On the bacterial enzyme carboxymuconolactone decarboxylase, the residue to notice first is Phe69, an aromatic side chain on a helical surface that is mostly greasy. Around it on the target lie Leu61, Pro70, Met72, Met73, Ala74, Leu76 and Thr77, with Trp34 in a nearby loop. The charged residues of the site are Asp54, Arg57 and Glu80. The sequence used may be only one domain of the protein.

Target, carboxymuconolactone decarboxylase: MRAYEALGEATQQAGPLDAKTRALAKLGIAVGAWREGAVHSHTRRALDAGCSPDEIRHVVLLATTTLGFPSMMAALTWVEDVLQKK

The binder was a nanobody, a single antibody domain that grips mainly through three loops, CDR1, CDR2 and CDR3. Its residues are numbered straight along the chain, not by an antibody scheme.

Starting nanobody: QVQLQESGGGLVQAGGSLRLSCAASGRTSSIYLMGWFRQAPGKEREFVATILWRYDLTYYTDSVKGRFTISRDNAKNTVYLQMNSLKPDDTAVYYCAAALKLSPSMDLRKWFDYWGQGTQVTVSS

Predicted structure:
């Protein structure tokens, strides 16, 4: 297990948020960091935690006033890369 | 696959108002974005406003905030641009644009695949 993965596990256990809430929060952090790979990864993790595609999209839309509309739209394409995979 | 037809342009005095309309036909159920751009003589086509169709989420260039309102009529597949407090600097050909899919780009013009023919707006002092 890599060191940052061990830290990730510890932070999950550090507080009271449930799995779905943690997954959406971490997706929001990834969107705010504006890192494509992180957004792909956390979209998959949110799906695994039982979050719906609409819940995941809503997290991205919330970033509009923080990142600006063009940057939010880019993050939306990264989420859609995962959600529209068949 | 989508055709766009603009209307509502014309001549108006400074301080006046106009409402532009853009009716979409064809594969309208697939529309993701619609928006308005404008082009003054000798200048590049510049972004004015857009609406993320499903969510009714709007975005404006700074120079039109508070004066222009983009809106939609989903039943008519039509987007509107209500332009209030018009200034001579708003004089341009206004183009309707639509996108059926998201395309990443820093250039907002590249987000849109379909364009109308343009409608002239002239604001006299």
């Amino acid at each position: 297990m890599r060191a940052y993965e061990a830290l990730g596990e510890a932070t999950q256990q550090a507080g009271p948020l449930d799995a779905k809430t943690r997954a959406l929060a971490k997706l929001g952090i990834a969107v705010g960091a504006w890192r494509e790979g992180a957004v792909h990864s956390h979209t998959r993790r949110a799906l695994d935690a039982g979050c719906s595609p609409d819940e995941i999209r809503h997290v991205v839309l919330l970033a509009t006033t923080t990142l600006g509309f063009p940057s939010m739209m880019a993050a939306l394409t990264w989420v859609e890369d995962v959600l529209q995979k068949k | 696959q989508v055709q766009l037809q603009e209307s509502g342009g014309g001549l108006v005095q400074a301080g006046g108002s106009l409402r532009l309309s853009c009716a979409a036909s064809g594969r309208t159920s697939s529309i993701y974005l619609m928006g308005w751009f404008r082009q003054a003589p000798g200048k590049e086509r510049e972004f004015v406003a857009t609406i993320l169709w499903r969510y009714d989420l709007t975005y404006y260039t700074d120079s039109v905030k508070g004066r222009f309102t983009i809106s939609r009529d989903n039943a008519k597949n039509t987007v509107y641009l209500q332009m209030n407090s018009l200034k001579p600097d708003d004089t341009a050909v206004y183009y309707c644009a639509a996108a059926l899919k998201l395309s990443p780009s820093m250039d907002l013009r590249k987000w849109f695949d379909y364009w109308g023919q343009g409608t002239q707006v002239t604001v006299s002092s």

Nothing here was tested at the bench; the structures and every effect on binding are a model's predictions.

In the starting model, the binder's Thr50, Tyr59 and Trp111 lay against target Phe69. Binder Leu33, Leu52, Leu102 and Trp111 met Met73, while Tyr55 and Leu57 covered Leu61. Binder Arg54 formed a salt bridge with target Asp54, although it also sat near the like-charged Arg57. Each candidate below altered the best design so far, and each is worth a guess before reading its outcome.

The first candidate was Leu33Val/Leu102Tyr. Binder Leu33, in CDR1, touched target Met73; Leu102, in CDR3, touched Met73, Leu76 and Thr77. Scored against the best design so far, the pair drew a predicted verdict of loss, a plain one, and the starting design was kept. The model gave no dependable placement for the new side chains, so their contacts cannot be read. Valine is shorter than leucine and may have covered Met73 less well, but the two mutations were not separated.

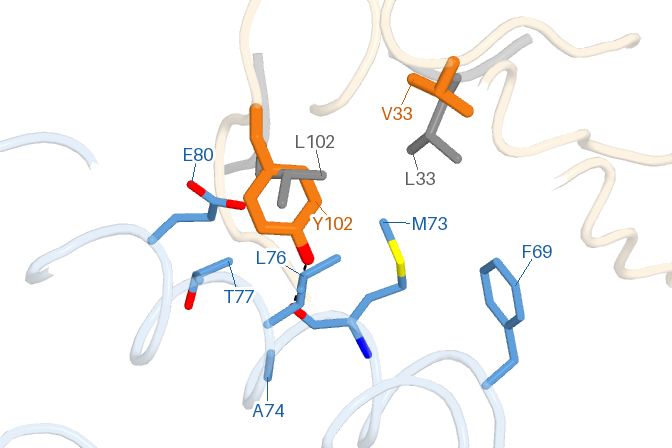
Leu33Val and Leu102Tyr near target Phe69, Met73, Ala74, Leu76, Thr77 and Glu80, with old side chains gray, new ones orange and target residues blue. These views use one predicted model apiece and draw its polar contacts as dashes; the text goes by what most predictions agree on, which may be fewer bonds.

Next came Tyr32Arg/Leu52Val/Tyr55Gln. Binder Tyr32, in CDR1, hydrogen-bonded to target Glu80. In CDR2, Leu52 lay on Met73 and Tyr55 on Leu61. The variant's predicted affinity for the target decreased by a large margin, and the best design so far stayed in place. Again the modelled arrangement was too uncertain to interpret. One plausible factor is that glutamine put a polar group where an aromatic ring had covered greasy Leu61.

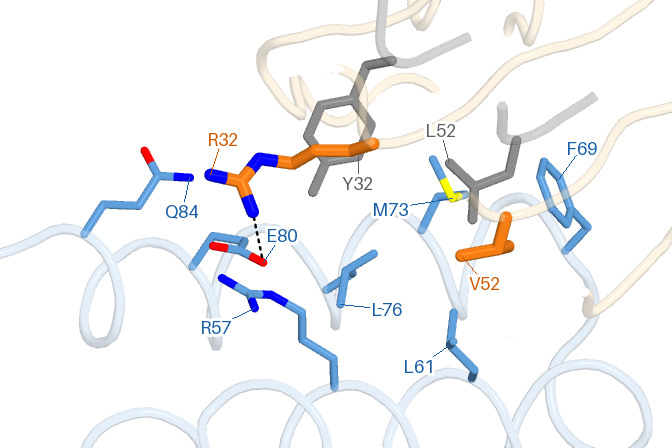
Tyr32Arg and Leu52Val, drawn with target Arg57, Leu61, Phe69, Met73, Leu76, Glu80 and Gln84.

The third candidate was Leu33Pro/Tyr55Trp/Leu102Tyr/Trp111Lys. Three of these binder positions had been varied already: Leu33 met target Met73, Tyr55 met Leu61, and Leu102 met Met73, Leu76 and Thr77. The newcomer, Trp111 in CDR3, spread over Phe69, Pro70 and Met73. On the target, the prediction was a probable impairment, plain in size, and nothing was carried forward. No new contacts could be assigned with confidence. Replacing the broad, apolar Trp111 with charged lysine probably suited this greasy patch poorly, though the other mutations may have contributed.

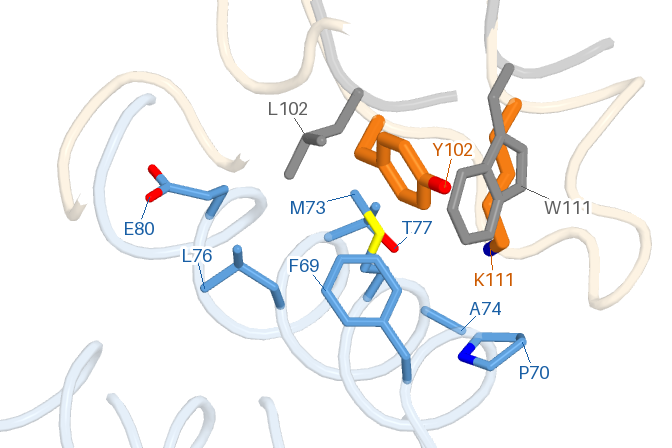
Leu102Tyr and Trp111Lys beside target Phe69, Pro70, Met73, Ala74, Leu76, Thr77 and Glu80.

Leu33Ile/Tyr59Ile followed. Binder Leu33 still rested on target Met73, and Tyr59, in CDR2, on Phe69 and Pro70. Scored as a pair, they received a predicted verdict of loss, and a large one; the starting design remained the best so far. Neither isoleucine had a trustworthy position in the model. At position 59, isoleucine lacks the aromatic ring that had faced Phe69 and Pro70, which may be part of the cost.

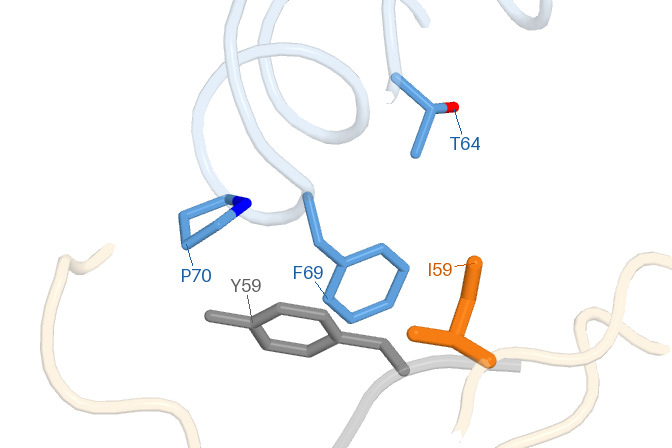
Tyr59Ile, shown with target Thr64, Phe69 and Pro70.

The candidate after that was Tyr32Lys/Pro104Ala. Binder Tyr32 held its hydrogen bond to target Glu80, and Pro104, in CDR3, touched Thr77. The variant's predicted affinity for the target increased plainly, so both mutations were carried forward. Lys32 made no lasting contact with the target. Ala104 met Ala74 instead of Thr77, and the neighboring Leu102 also let go of Thr77. These contacts do not explain the gain: on paper, more was given up than won.

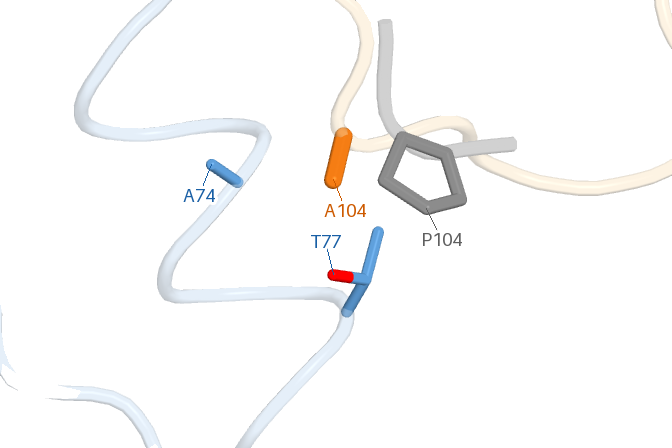
Pro104Ala with target Ala74 and Thr77.

Tyr55Trp/Leu57Ile/Leu102Tyr was built on that design. Binder Tyr55 covered target Leu61, Leu57 touched Phe69, and Leu102 touched Met73 and Leu76. Tyr55Trp and Leu102Tyr had both appeared before, in other company. On the target, the prediction was a probable improvement of plain size, and all three mutations were kept. Trp55 now reached Arg57 as well as Leu61, Ile57 touched both Leu61 and Phe69, and Tyr102 kept Met73 and Leu76 while adding Glu80. Binder Leu33 also gained contact with Phe69. Larger aromatic side chains may have covered more of the site, but the trial cannot say which mutation mattered most.

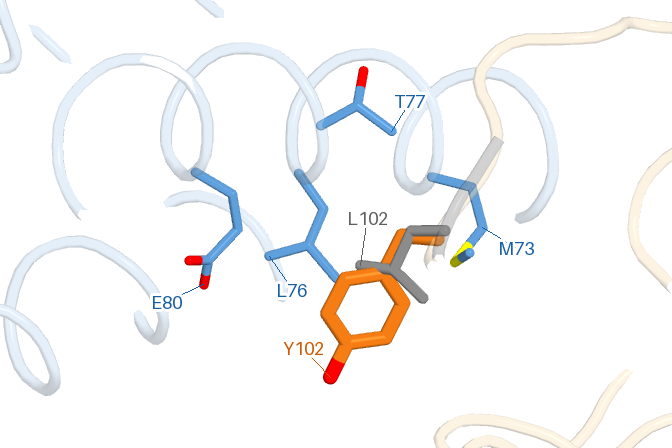
Leu102Tyr against target Met73, Leu76, Thr77 and Glu80.

From there, Arg54Ser/Tyr59Asn/Tyr102Phe/Ala104Val was modelled. Binder Arg54, in CDR2, paired with target Asp54 while sitting near Arg57. Tyr59 lay on Phe69 and Pro70, Tyr102 on Met73, Leu76 and Glu80, and Ala104 on Ala74. Scored together, the four drew a predicted verdict of loss, a large one, and none was adopted. The resulting interface was not resolved well enough to list contacts. Serine carries no charge and could not replace the salt bridge to Asp54, a likely contribution to a loss shared among four mutations.

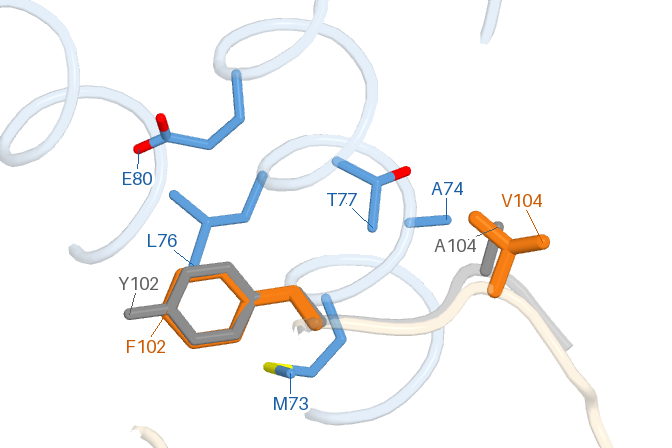
Tyr102Phe and Ala104Val, with target Met73, Ala74, Leu76, Thr77 and Glu80.

Leu52Val/Arg54Pro/Ser103Thr/Ala104Ser came next. Binder Leu52 touched target Phe69 and Met73, Arg54 held Asp54, and Ala104 met Ala74. Ser103, in CDR3, only grazed Met73, Ala74 and Thr77. The variant's predicted affinity for the target decreased sharply, and the best design so far was retained. Val52 kept Phe69 but lost Met73, while Pro54 had no stable partner. Thr103 still grazed Met73 and Thr77, and Ser104 stayed on Ala74. Elsewhere, binder Leu33 lost Phe69, Met106 lost Trp34 and Trp111 lost Pro70. Losing the charge pair with Asp54 is a reasonable suspect, but not an isolated one.

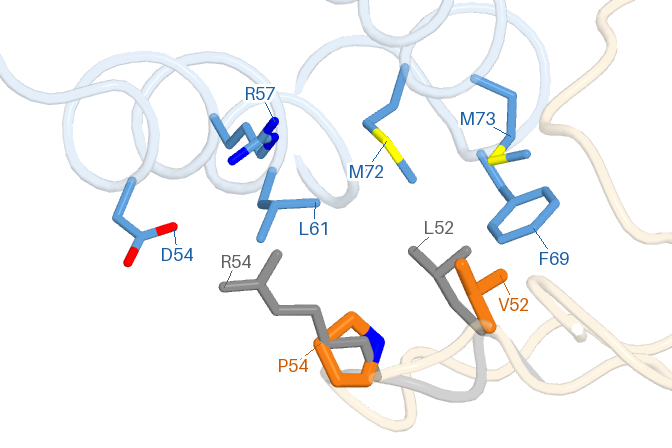
Leu52Val and Arg54Pro near target Asp54, Arg57, Leu61, Phe69, Met72 and Met73.

Trp55Val/Tyr102Val changed two of the binder's aromatic residues. Trp55 lay on target Arg57 and Leu61, and Tyr102 on Met73, Leu76 and Glu80. On the target, the prediction was a probable and large impairment, so both aromatics stayed. The model could not place the valines reliably. Valine is much smaller than either original side chain, and the pair probably covered less of the target.

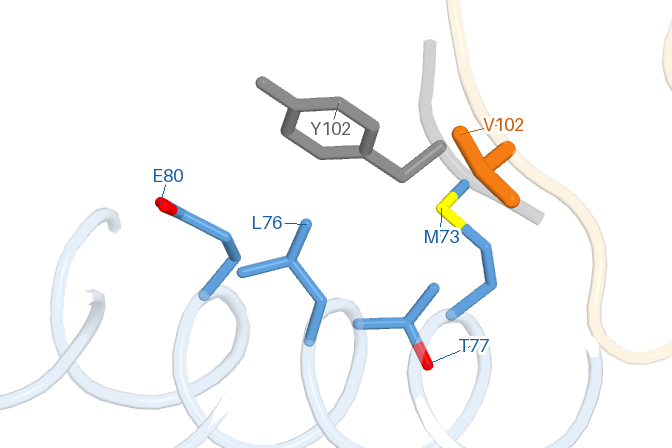
Tyr102Val, laid onto the earlier design's pose, with target Met73, Leu76, Thr77 and Glu80.

Leu52Gln/Ile57Met/Tyr102Trp/Leu108Tyr was the following candidate. Binder Leu52 touched target Phe69 and Met73, Ile57 touched Leu61 and Phe69, and Tyr102 touched Met73, Leu76 and Glu80. Leu108, in CDR3, rested on Pro70. Scored as a set, they earned a predicted verdict of loss, again large, and the design was left unchanged. The new contacts were too unsettled to describe. Glutamine's polar end is a poor match for Phe69 and Met73, which may account for some of the drop.

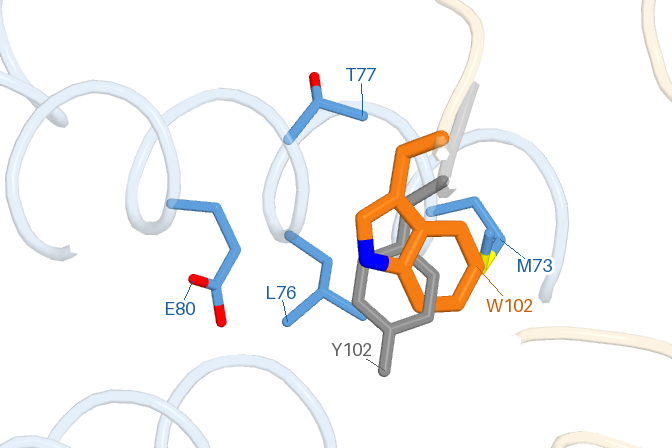
Tyr102Trp, laid onto the earlier design's pose, beside target Met73, Leu76, Thr77 and Glu80.

Leu33Gly/Arg54Tyr/Tyr59Phe/Ser103Leu touched all three loops. Binder Leu33 lay on target Phe69 and Met73, Arg54 paired with Asp54, Tyr59 covered Phe69 and Pro70, and Ser103 brushed Met73, Ala74 and Thr77. The variant's affinity for the target was predicted to have decreased by a large amount, and no mutation was kept. Its contacts could not be judged from the model. Glycine has no side chain with which to cover Phe69 or Met73, one likely weakness among several changes.

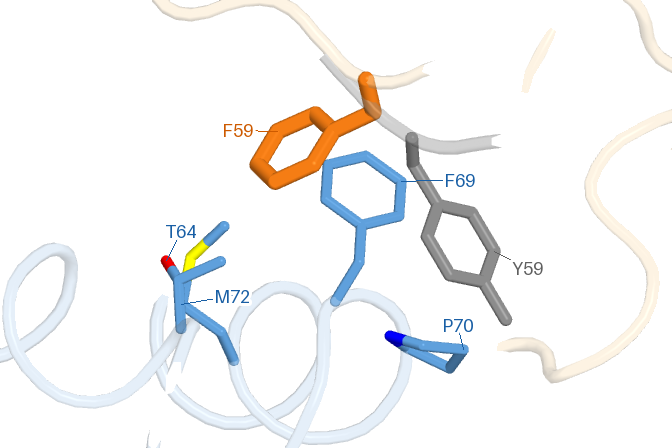
Tyr59Phe, drawn with target Thr64, Phe69, Pro70 and Met72.

Ile57Pro/Tyr59Arg/Ser103Phe/Ala104Ser was tried next. Binder Ile57 touched target Leu61 and Phe69, Tyr59 touched Phe69 and Pro70, Ser103 skimmed Met73, Ala74 and Thr77, and Ala104 met Ala74. On the target, the prediction was a probable impairment, and a large one; the best design so far held. Where the new side chains would sit remained unclear. Arginine at position 59 brings charge to a spot facing Phe69 and Pro70, which may have hurt.

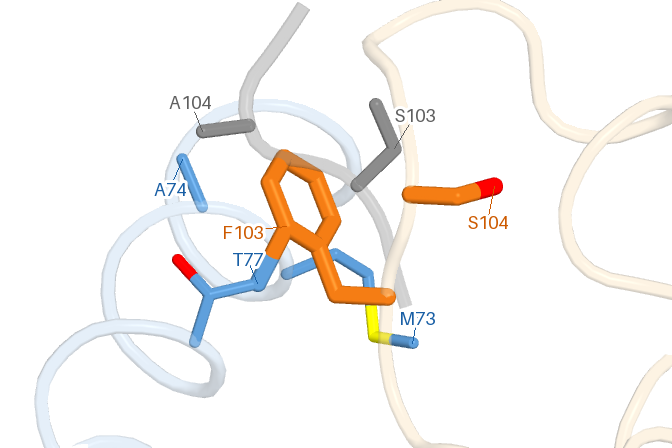
Ser103Phe and Ala104Ser around target Met73, Ala74 and Thr77.

Arg54Ile/Ile57Pro/Thr58Asn/Ser103Arg reused several of these positions. Binder Arg54 paired with target Asp54, Ile57 lay on Leu61 and Phe69, Thr58 lightly met Phe69, and Ser103 lightly met Met73, Ala74 and Thr77. Scored against the best design so far, the candidate's predicted verdict was loss, a plain one, and it was set aside. Ile54 touched Arg57 instead of pairing with Asp54, and Pro57 kept Leu61 but not Phe69. Asn58 still had its light touch on Phe69, and Arg103 retained faint contact with Met73 and Thr77. Binder Trp55 gained Asp54 and His58, but Leu33 lost Phe69 and Met73, and Met106 lost Trp34. Uncharged isoleucine could not replace the salt bridge, a plausible part of the cost.

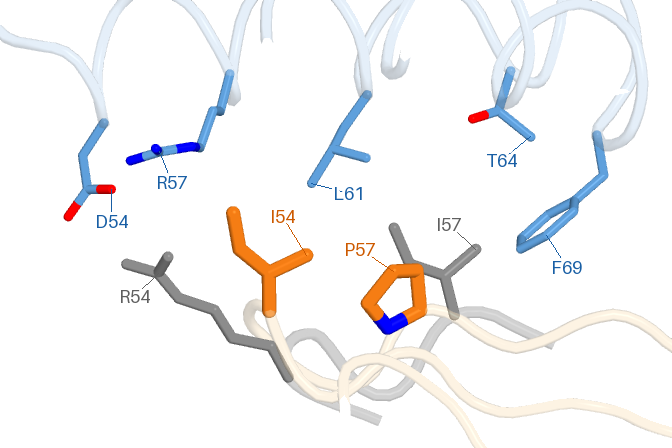
Ile57Pro and Arg54Ile, with target Asp54, Arg57, Leu61, Thr64 and Phe69.

The next candidate was Leu52Phe/Trp53Ser/Tyr59Trp/Leu108Pro. Binder Leu52 touched target Phe69 and Met73, Trp53 had no steady partner, Tyr59 lay on Phe69 and Pro70, and Leu108 lay on Pro70. The variant's predicted affinity for the target increased plainly, and all four mutations were carried forward. Phe52 reached Met72 and Leu76 as well as Phe69 and Met73. Trp59 kept Phe69 and Pro70, Ser53 remained without a contact, and Pro108 lost Pro70. Binder Trp55 gained Leu76, while Leu33 lost Phe69. The wider reach of Phe52 offers a sensible explanation, though its share of the gain was not isolated.

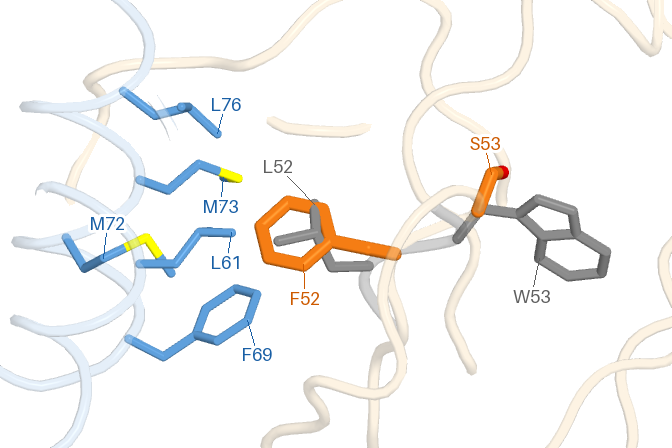
Leu52Phe and Trp53Ser near target Leu61, Phe69, Met72, Met73 and Leu76.

Ile57Arg/Thr58Asn was made on this updated design. Binder Ile57 lay on target Leu61 and Phe69, and Thr58 made only slight contact with Phe69. On the target, the prediction was a probable impairment, large in size, and Ile57 and Thr58 were retained. The side chain of Arg57 on the binder hydrogen-bonded to the backbone of Leu61 and touched Thr64 and Phe69; Asn58 kept its slight contact. Thus a new hydrogen bond did not bring a predicted gain. Placing a charge where a greasy side chain had faced Leu61 and Phe69 may have cost more than the bond returned.

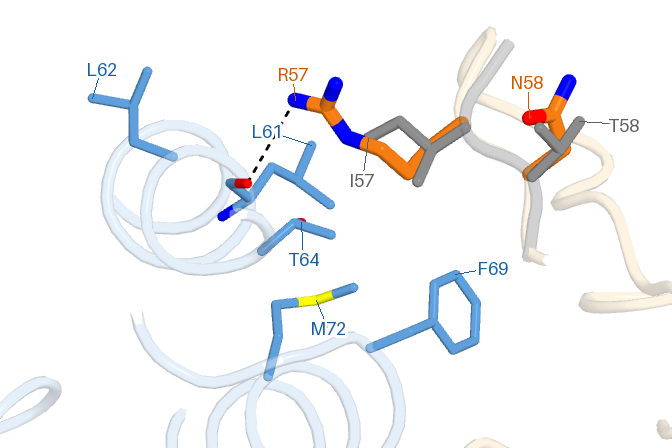
Ile57Arg and Thr58Asn, shown with target Leu61, Leu62, Thr64, Phe69 and Met72.

Phe52Ile/Arg54Lys/Ile57Tyr/Trp59Val then altered much of CDR2. Binder Phe52 covered target Phe69, Met72, Met73 and Leu76; Arg54 paired with Asp54; Ile57 met Leu61 and Phe69; and Trp59 met Phe69 and Pro70. Scored as a group, the mutations drew a predicted verdict of loss, a large one, and none was kept. The model offered no firm picture of the replacements. Isoleucine and valine have less surface than the phenylalanine and tryptophan they replaced, so coverage probably suffered. The lysine result cannot be read alone, because it keeps the positive charge but came with three other changes.

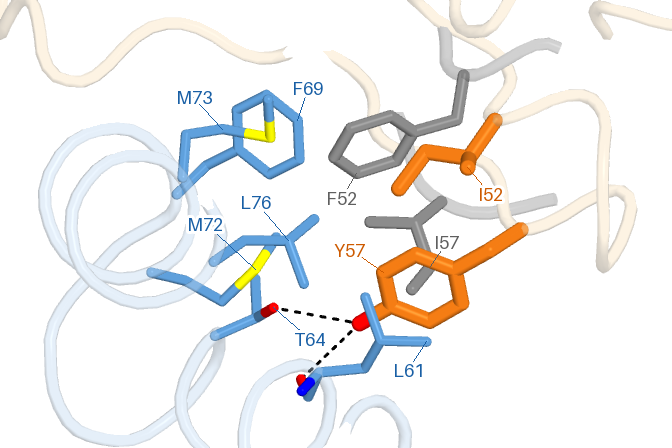
Phe52Ile and Ile57Tyr beside target Leu61, Thr64, Phe69, Met72, Met73 and Leu76.

A smaller set, Tyr102Gly/Ser103Ala, returned to CDR3. Binder Tyr102 lay on target Met73, Leu76 and Glu80, whereas Ser103 had only marginal contact with Met73, Ala74 and Thr77. The variant's predicted affinity for the target decreased heavily, and the best design so far was unchanged. No reliable contacts emerged. Glycine removes the entire tyrosine side chain, which makes position 102 the likelier source of the loss.

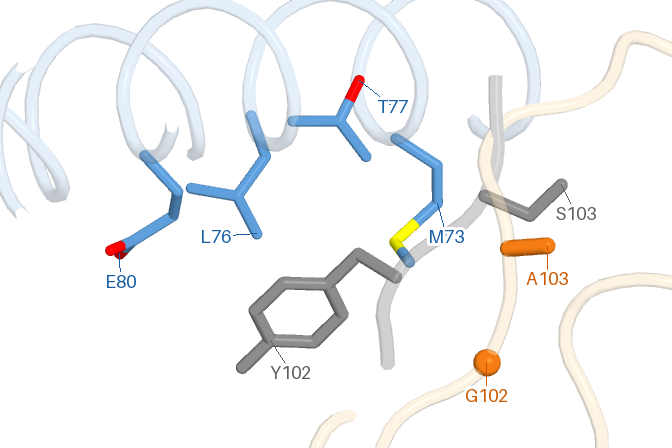
Tyr102Gly and Ser103Ala with target Met73, Leu76, Thr77 and Glu80.

Leu33Tyr/Phe52Val/Thr58Ser/Tyr102Thr spanned the three loops. Binder Leu33 touched target Met73, Phe52 covered Phe69, Met72, Met73 and Leu76, Thr58 lightly touched Phe69, and Tyr102 met Met73, Leu76 and Glu80. On the target, the prediction was a probable impairment, once more large, and the candidate was dropped. Its side chains had no dependable positions. Valine and threonine are far smaller than the aromatics they replaced, and lost coverage is a fair guess.

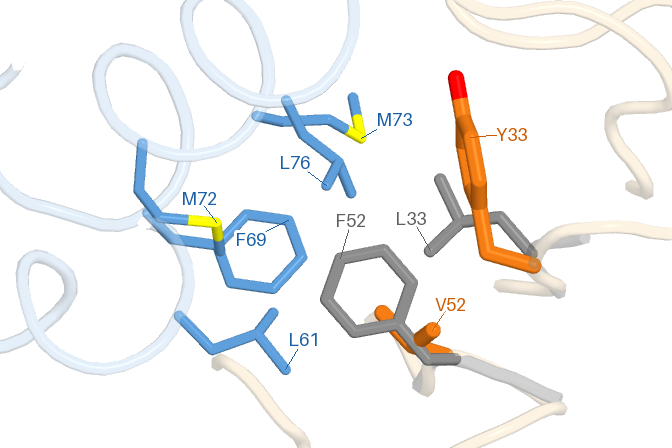
Phe52Val and Leu33Tyr, laid onto the earlier design's pose, near target Leu61, Phe69, Met72, Met73 and Leu76.

Arg54Asn/Tyr102Leu/Ala104Leu was also scored. Binder Arg54 paired with target Asp54, Tyr102 touched Met73, Leu76 and Glu80, and Ala104 touched Ala74. The predicted verdict was loss, of plain size, and the previous design stood. Asn54 found no steady partner, Leu102 kept Met73 and Leu76 but lost Glu80, and Leu104 remained on Ala74. Neutral asparagine cannot form the salt bridge to Asp54, which probably explains part of the result.

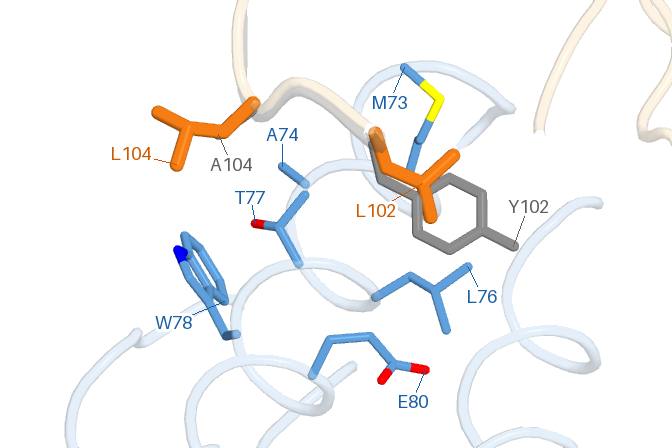
Tyr102Leu and Ala104Leu, drawn with target Met73, Ala74, Leu76, Thr77, Trp78 and Glu80.

The overall best was therefore the design completed by Leu52Phe/Trp53Ser/Tyr59Trp/Leu108Pro, which also carried Tyr32Lys, Pro104Ala, Tyr55Trp, Leu57Ile and Leu102Tyr. Its predicted binding was far better than that of the starting nanobody.

Final nanobody: QVQLQESGGGLVQAGGSLRLSCAASGRTSSIKLMGWFRQAPGKEREFVATIFSRWDITWYTDSVKGRFTISRDNAKNTVYLQMNSLKPDDTAVYYCAAALKYSASMDPRKWFDYWGQGTQVTVSS

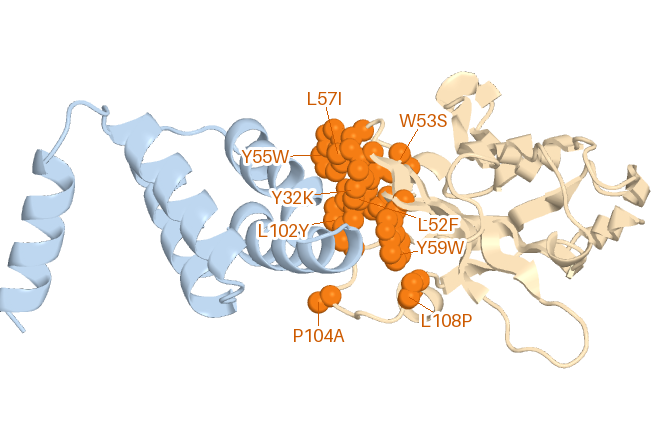
The whole final complex, with the target pale blue, the binder pale orange and the side chains that differ from the start shown as orange spheres.

What does this target want from a binder? The predictions favor broad, greasy coverage of the helical patch, anchored by one charge pair. In CDR2, they favor aromatic side chains at binder positions 52, 55 and 59: Phe52 over target Phe69, Met72, Met73 and Leu76; Trp55 over Arg57, Leu61 and Leu76; and Trp59 over Phe69 and Pro70. Smaller or polar replacements there appeared only in losing candidates. An aromatic ring was not sufficient by itself, however, since Tyr59Phe also lost in mixed company.

At position 57, a medium-sized greasy residue, isoleucine, is favored against Leu61 and Phe69. Arginine is the clearest warning, because its only companion, Thr58Asn, left the slight contact at position 58 unchanged. Arg54 should stay opposite target Asp54: every replacement lost, including lysine, though always alongside other mutations.

In CDR3, Tyr102 suits the mixed surface of Met73, Leu76 and Glu80, while Trp111 covers Phe69, Pro70 and Met73. Tyr102 needed the right background, since it lost twice in combinations before joining a gain. Small Ala104 is favored beside target Ala74. Met106, on Trp34 and Pro70, and Thr50, on Phe69, were never varied, so keeping them is merely prudent. In CDR1, Leu33 remains the favored partner for Met73, as all its replacements sat in losing sets.

The main things to avoid are charge facing the greasy patch around Phe69, small side chains where broad ones give coverage, and loss of the pairing with Asp54. Some lessons stay open. Lys32, Ser53 and Pro108 belong to the best design without steady target contacts, and because each arrived with other mutations, their own value is unknown.